Scientist: The target is an antitoxin SocA-like Panacea domain-containing protein, or possibly one domain of it: MPMTALQLGSELVRRSAARNQTVTNLAVQKLAYFAHGWHLALLDRPLVDSAFEAWRYGPVLPQLYHAYKAFGNNPIPPSHALVASQPGAALDDVSSALVERVLELYGSQTTKRLVELSHDPKGPWMPAYSDVNVSSTLGDAAIRDYFRSLQSHQ

The starting minibinder is: MEEDDEKLLEFYLKFMKAALDENGSDFGKSAMKIFLKFLDYFMDHGLENQERESRESREDEKQ

The predicted pose of the binder on its target:
Amino acid sequence: MPMTALQLGSELVRRSAARNQTVTNLAVQKLAYFAHGWHLALLDRPLVDSAFEAWRYGPVLPQLYHAYKAFGNNPIPPSHALVASQPGAALDDVSSALVERVLELYGSQTTKRLVELSHDPKGPWMPAYSDVNVSSTLGDAAIRDYFRSLQSHQ
Amino acid sequence: MEEDDEKLLEFYLKFMKAALDENGSDFGKSAMKIFLKFLDYFMDHGLENQERESRESREDEKQ
């Protein structure tokens, strides 16, 4: 059963803190996107139950963005009520391992780098952001197909 | 090599993912260890390809 946007945000903040990594609102949006994308690609089911949208600085979960907006560009404290009040998600072992791998690979990157990676012109962000006739919502099928495509070079 | 990576993903999706759905069995536990290897392989190569595409995009913008 996929997590809510707030549950995923809390999982990422808590797990990052356990790795001695701080995250901002913008960074956590990118980490959520990469976690959801690899989850779709490799486990063929969604990690989060709401849709990403194509914003200027990459894919965003709007509910999560607005919940964390008060932190501005500051690190999100894992002890804050917005994070701590979310019950721990009952992630199975494969989903949990995948989320930890995302934090290992992507969580060590700067926020600027995460944004750059999320702007991959072969990914779903570019057409959704650039084309006024295309919905800004990133479909799960398009996300899944993009992350699966990363196994081949064009 | 890239053709081999596509075939490996196809094998993973067709057979390995199904084996993981047998959680709690001896077969499912062994499949978990193999899954961790696939996870490492696919995500490492995926990030490398994302980095290459990002670098190539910036090069095009400079022209």

What is the site like?

Colleague: The binder's two helices meet a largely helical surface, where the target's nonpolar Trp38, Leu42, Val94, Leu98 and Leu105 lie among charged residues such as Asp93, Arg101 and Arg113. All structures and binding changes here are computed, not measured.

Scientist: The binder's Leu9 packs against target Arg148 and Gln151, and its Leu47 against target Leu105 and Tyr106. Is binding better after L9F and L47N?

Colleague: No, it's predicted to be far worse, with no reliable pose. Polar asparagine probably suits that hydrophobic patch poorly, though either edit could be responsible.

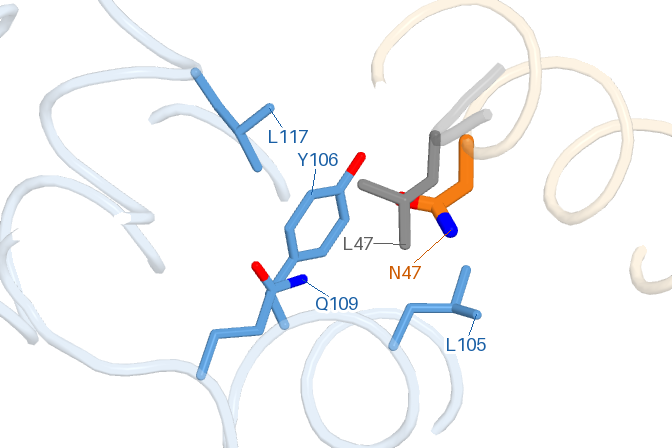
L47N near target Leu105 and Tyr106, with the old side chain gray, the new orange and target residues blue. The close-ups each come from a single predicted structure, whose polar contacts are dashed; the discussion ignores those that don't recur across predictions.

Scientist: Binder Gly28, in the loop, has no steady contact, while Asn49 hydrogen-bonds to the target's Leu150 backbone. Is the G28P, N49S variant predicted to bind more strongly?

Colleague: Yes, and it becomes the working design. Ser49 rests against Leu150. Pro28 makes no steady contact but may stiffen the loop: binder Phe27 gains target Val94, while binder Lys17 and Leu20 lose their contacts. Neither edit can take sole credit.

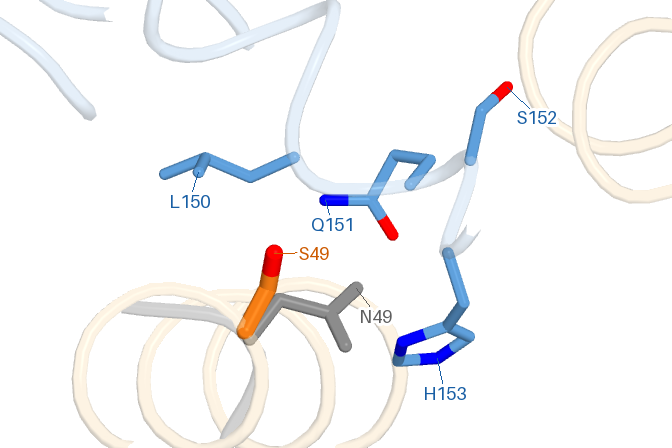
N49S beside target Leu150 and Gln151.

Scientist: Binder Glu2 has no steady partner, and Ser57 grazes target Pro121. What is the expected effect of E2N with S57Y?

Colleague: Essentially none, so neither is kept. Asn2 brushes target Ser152, and Tyr57 lies against target Pro121 and Met126, apparently adding little.

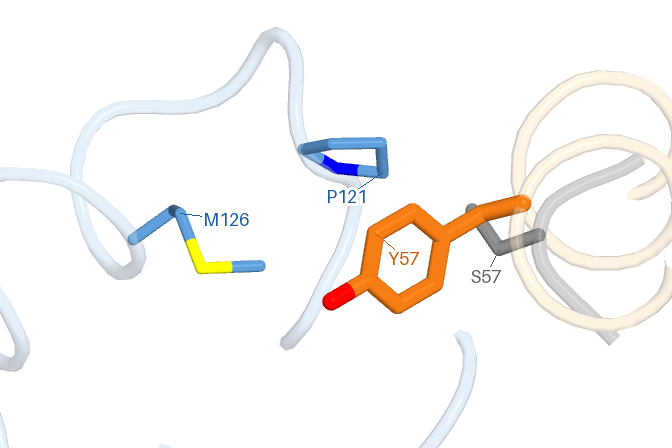
S57Y with target Pro121 and Met126.

Scientist: Binder Phe42 packs against target Leu42 and Gln151, and its backbone hydrogen-bonds to Gln151. Does F42L, with S57Y again, raise, lower or preserve binding?

Colleague: It lowers predicted binding sharply. Leucine keeps the same partners, and Tyr57 sits as before. Since S57Y was tolerated earlier, F42L is the likely cause; leucine may fill the space less well.

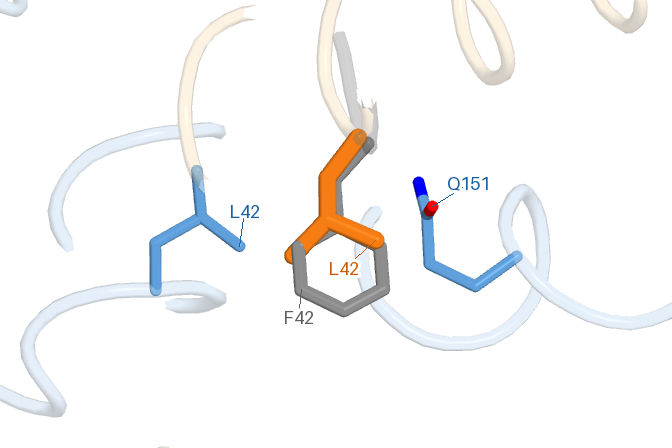
F42L against target Leu42 and Gln151.

Scientist: Binder Leu39 touches target Ala97, Leu98 and Arg101. Does L39Y, together with F42N at that same phenylalanine, reduce the hold?

Colleague: Yes, the predicted hold is greatly reduced, and no convincing pose emerges. Tyrosine may crowd position 39, while asparagine gives up the ring's nonpolar surface.

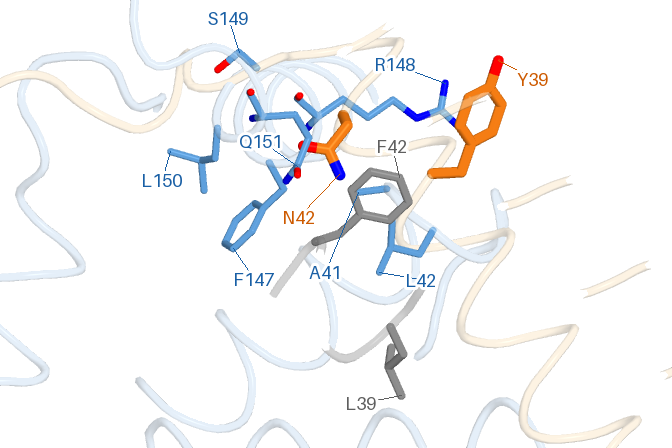
L39Y and F42N laid onto the earlier pose, near target Leu42 and Gln151.

Scientist: Binder Leu9 now touches target Arg148, and Glu51 skims target Gln109, Arg113 and Leu117. Is binding better after L9F and E51D?

Colleague: Not better; it's predicted to be unchanged, and both are dropped. Phe9 adds target Leu42 and Gln151, and Asp51 forms a salt bridge with Arg113, while binder Leu13 loses Arg148. With L9F tolerated here, L47N looks responsible for the earlier loss.

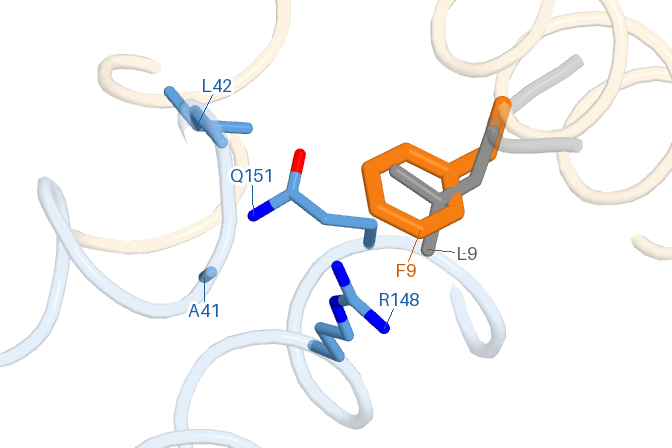
L9F among target Leu42, Arg148 and Gln151.

Scientist: Binder Tyr12 packs on target Leu42 and hydrogen-bonds to its backbone, and Phe42 shares that leucine. Is the Y12H, F42Y variant predicted to bind more strongly?

Colleague: No, far more weakly. His12 has no steady contact, and Tyr42 still packs but loses the backbone hydrogen bond to target Gln151. Either loss could matter.

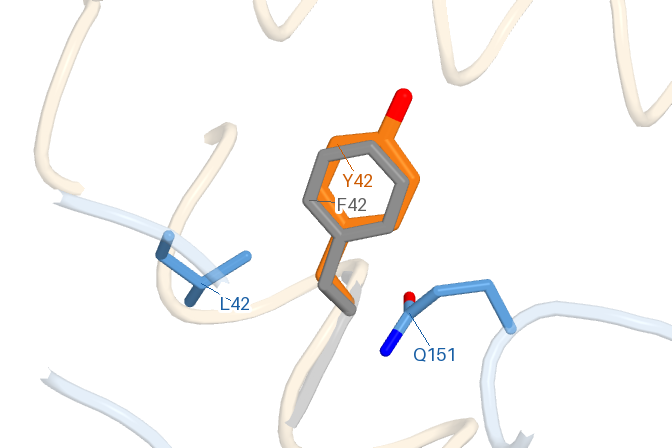
F42Y with target Leu42 and Gln151.

Scientist: Binder His45 rests on target His153. Binder Arg58 forms a salt bridge with target Glu116 but sits near the like-charged Arg113. What should we expect from H45E and R58N?

Colleague: No real change in predicted binding, so the working design stands. Glu45 hydrogen-bonds to His153, while Asn58 loses contact. Shedding an attraction and a repulsion together may even out.

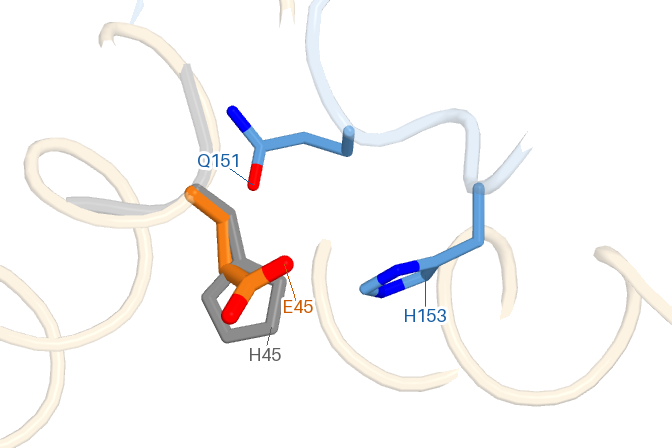
H45E near target Gln151 and His153.

Scientist: Binder Met32 lies against target Asp93 and Val94, and His45 against His153. Do M32K and H45M raise, lower or preserve binding?

Colleague: They lower it in the prediction. Lys32 forms a salt bridge with Asp93 but leaves Val94, and Met45 only grazes target Leu150 and Gln151. An exposed charge pair may not repay the lost nonpolar packing.

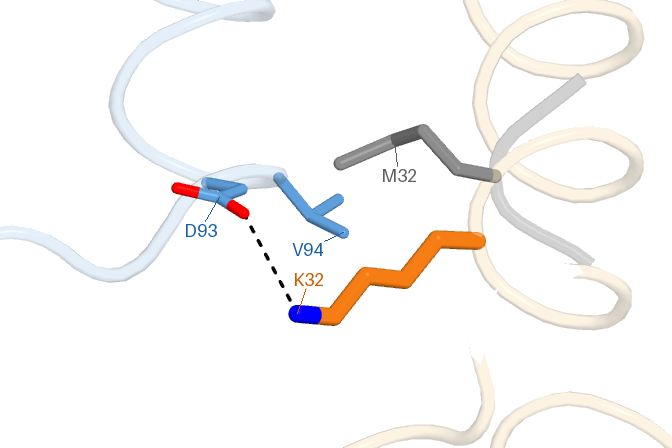
M32K beside target Asp93 and Val94.

Scientist: Binder Leu36 brushes target Ala97. Binder Gln50 hydrogen-bonds to target Tyr106 and Tyr146 and packs on Leu150. Do L36N and Q50E weaken the hold?

Colleague: Yes, the computed hold is reduced. Asn36 still brushes Ala97, but Glu50 loses the Tyr146 bond. Glutamate cannot donate hydrogen bonds as glutamine does, and sheltering its charge is costly, so I suspect Q50E.

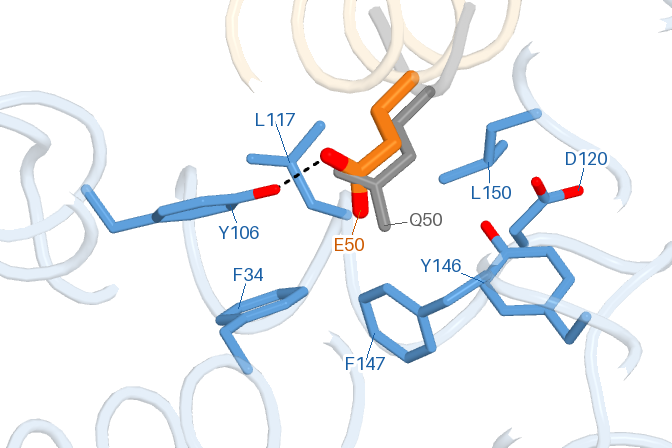
Q50E among target Tyr106, Tyr146 and Leu150.

Scientist: Binder Met43 contacts target Trp38, Arg101, Val102 and Leu105, with Leu47 alongside on Leu105 and Tyr106. Is binding better after M43E and L47M?

Colleague: No, it's predicted to be much worse, and the pose becomes uncertain. A charge in that mostly hydrophobic pocket is the likelier problem, though L47M may contribute.

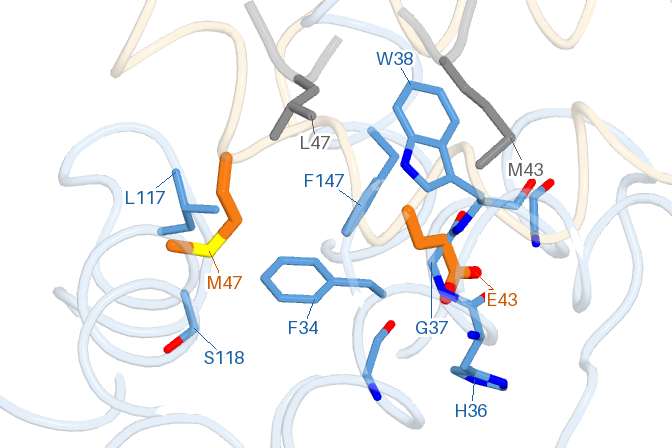
M43E and L47M laid onto the earlier pose, with target Phe34, Trp38 and Leu117.

Scientist: In the binder's loop, Ser25 touches target Asp92, and Asp26 has no steady partner. Is the S25G, D26N variant predicted to bind more strongly?

Colleague: Yes, and it becomes the working design. Gly25 makes backbone-to-backbone hydrogen bonds with target Asp93 and Val94. Asn26 packs against Asp92 and Asp93 and bonds to the latter's backbone. Glycine's flexibility may let the loop approach, while asparagine removes a negative charge near two aspartates.

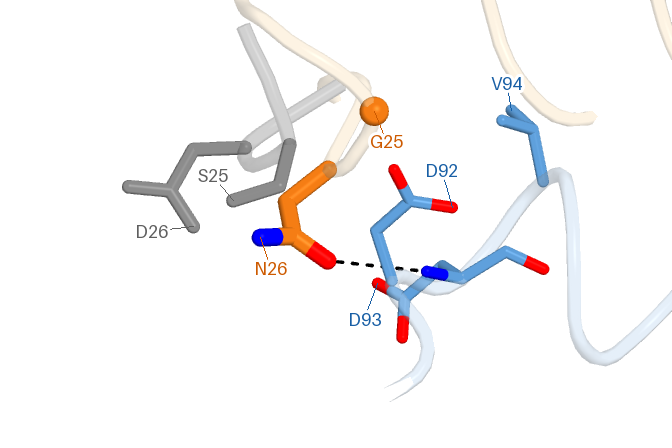
S25G and D26N with target Asp92, Asp93 and Val94.

Scientist: Binder Asp44 forms a salt bridge with target Arg101. Binder Glu53 forms one with target Lys122 but lies against the like-charged Asp120. What is the expected effect of D44E and E53I?

Colleague: Little or none, and neither is kept. Glu44 retains the bridge and reaches target Leu105. Ile53 packs on target Asp120 and Pro121, perhaps offsetting its lost bridge by removing the repulsion.

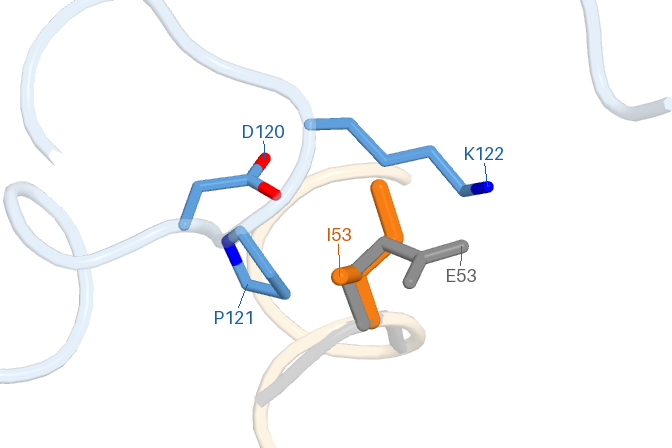
E53I near target Asp120, Pro121 and Lys122.

Scientist: Binder Leu39 packs on target Ala97 and Leu98, and Arg58 still pairs with Glu116. Do L39M and R58N raise, lower or preserve binding?

Colleague: They're predicted to lower it. Met39 adds target Leu42 and Arg101, and Asn58 only skims Glu116, but binder Gly25 loses both backbone bonds. R58N was tolerated before, so methionine may be shifting the fit.

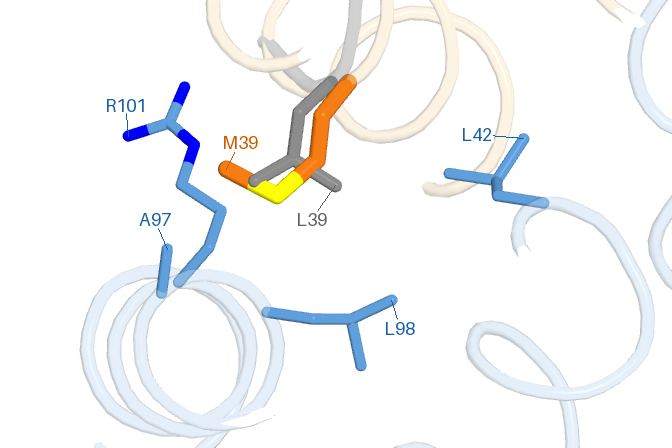
L39M among target Leu42, Ala97, Leu98 and Arg101.

Scientist: Binder Glu2 now touches target Gln154, and Leu36 still brushes Ala97. Do E2N and L36K reduce the hold?

Colleague: No, the predicted hold is unaffected, and the working design stays. Asn2 grazes target Ser152 and Lys36 grazes Ala97; both positions seem peripheral.

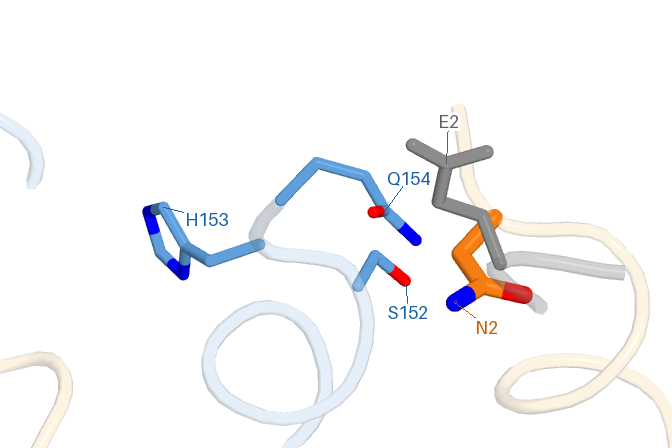
E2N near target Ser152, His153 and Gln154.

Scientist: Take binder Leu36 again, near Ala97, and Phe42, on target Leu42 and Gln151. Is binding better after L36F and F42M?

Colleague: No, it's predicted to be far worse. Phe36 packs on Ala97 and Met42 keeps the old partners, so the contacts don't explain it. Every variant replacing Phe42 fares badly, suggesting its exact shape matters, though each carries a second edit.

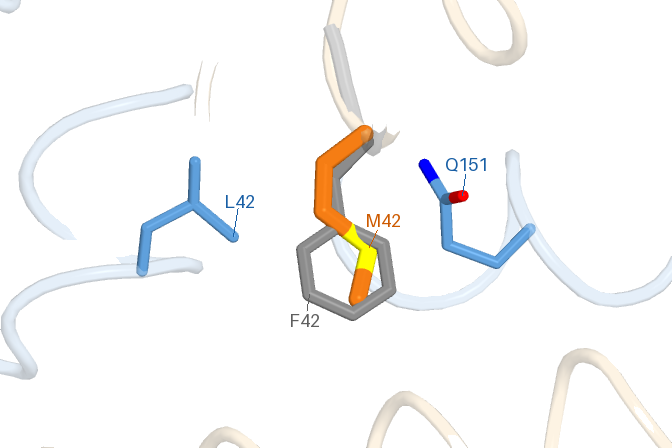
F42M against target Leu42 and Gln151.

Scientist: Binder Met43 now reaches target Leu42 as well as its earlier pocket, and His45 skims target Leu150, Gln151 and His153. Is the M43L, H45F variant predicted to bind more strongly?

Colleague: No, it appears comparable and isn't kept. Leu43 retains the pocket except for Leu42, Phe45 settles onto its three neighbours, and binder Leu47 loses target Leu105. The pocket seems to accept another nonpolar side chain.

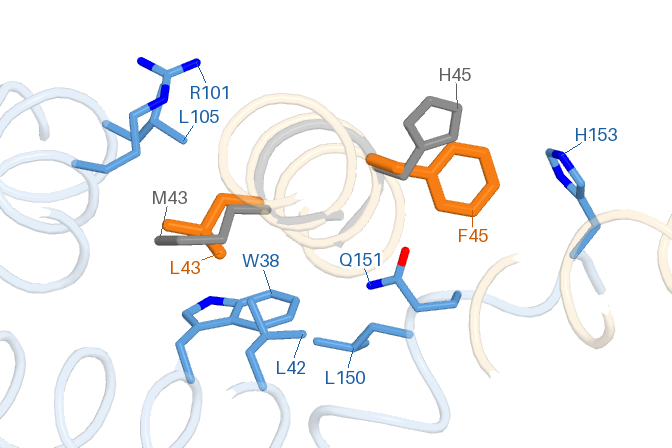
M43L and H45F with target Trp38, Leu105, Leu150 and His153.

Scientist: With binder His45 skimming those residues and Glu53 paired with target Lys122, what is expected from combining H45F and E53I?

Colleague: No appreciable effect on predicted binding. Phe45 packs as before, and Ile53 touches only target Asp120. Extra nonpolar surface here seems to buy little.

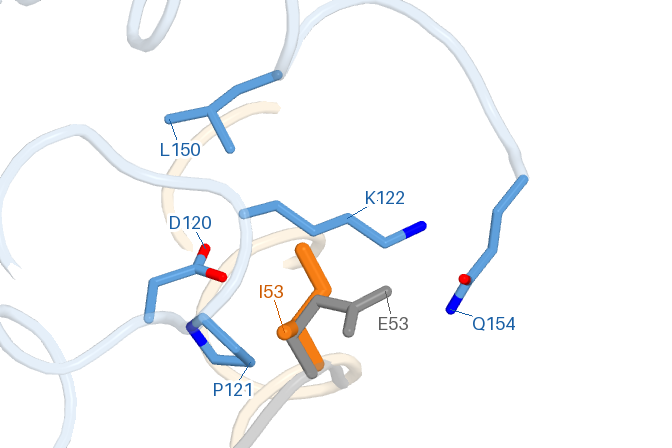
E53I near target Asp120 and Lys122.

Scientist: Which design comes out best?

Colleague: The one carrying S25G, D26N, G28P and N49S, predicted to bind far better than the start, with a confidently modelled interface: MEEDDEKLLEFYLKFMKAALDENGGNFPKSAMKIFLKFLDYFMDHGLESQERESRESREDEKQ

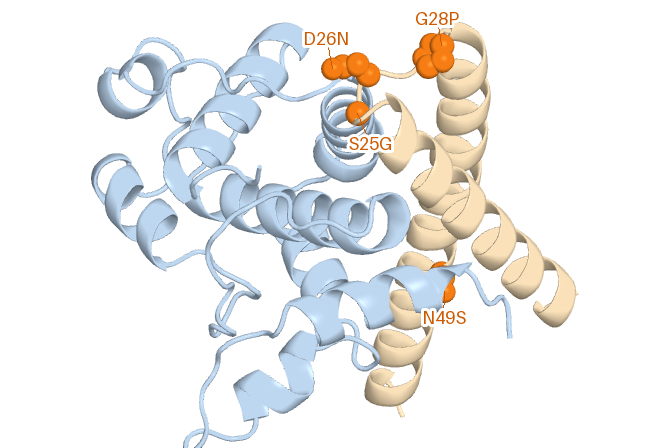
The final complex, target pale blue and binder pale orange, with side chains that differ from the start as orange spheres.

Scientist: So what does this target want?

Colleague: The predictions favor a nonpolar core on the binder: phenylalanine at 42, methionine or leucine at 43, leucine at 39 and 47, and methionine at 32. Around it, they favor Tyr12 on target Leu42, Gln50 bonding to the target's two tyrosines, and acidic residues at 40 and 44 facing target Arg101. The loop does best with Gly25 and Asn26 meeting the target backbone at Asp93 and Val94, in a design also carrying Pro28 and Ser49. Binder positions 2, 53, 57 and 58 look tolerant. Since the edits come in pairs, individual roles remain inferences, but the predictions argue against replacing Phe42, putting polar or charged groups in the core, or trading core packing for a salt bridge.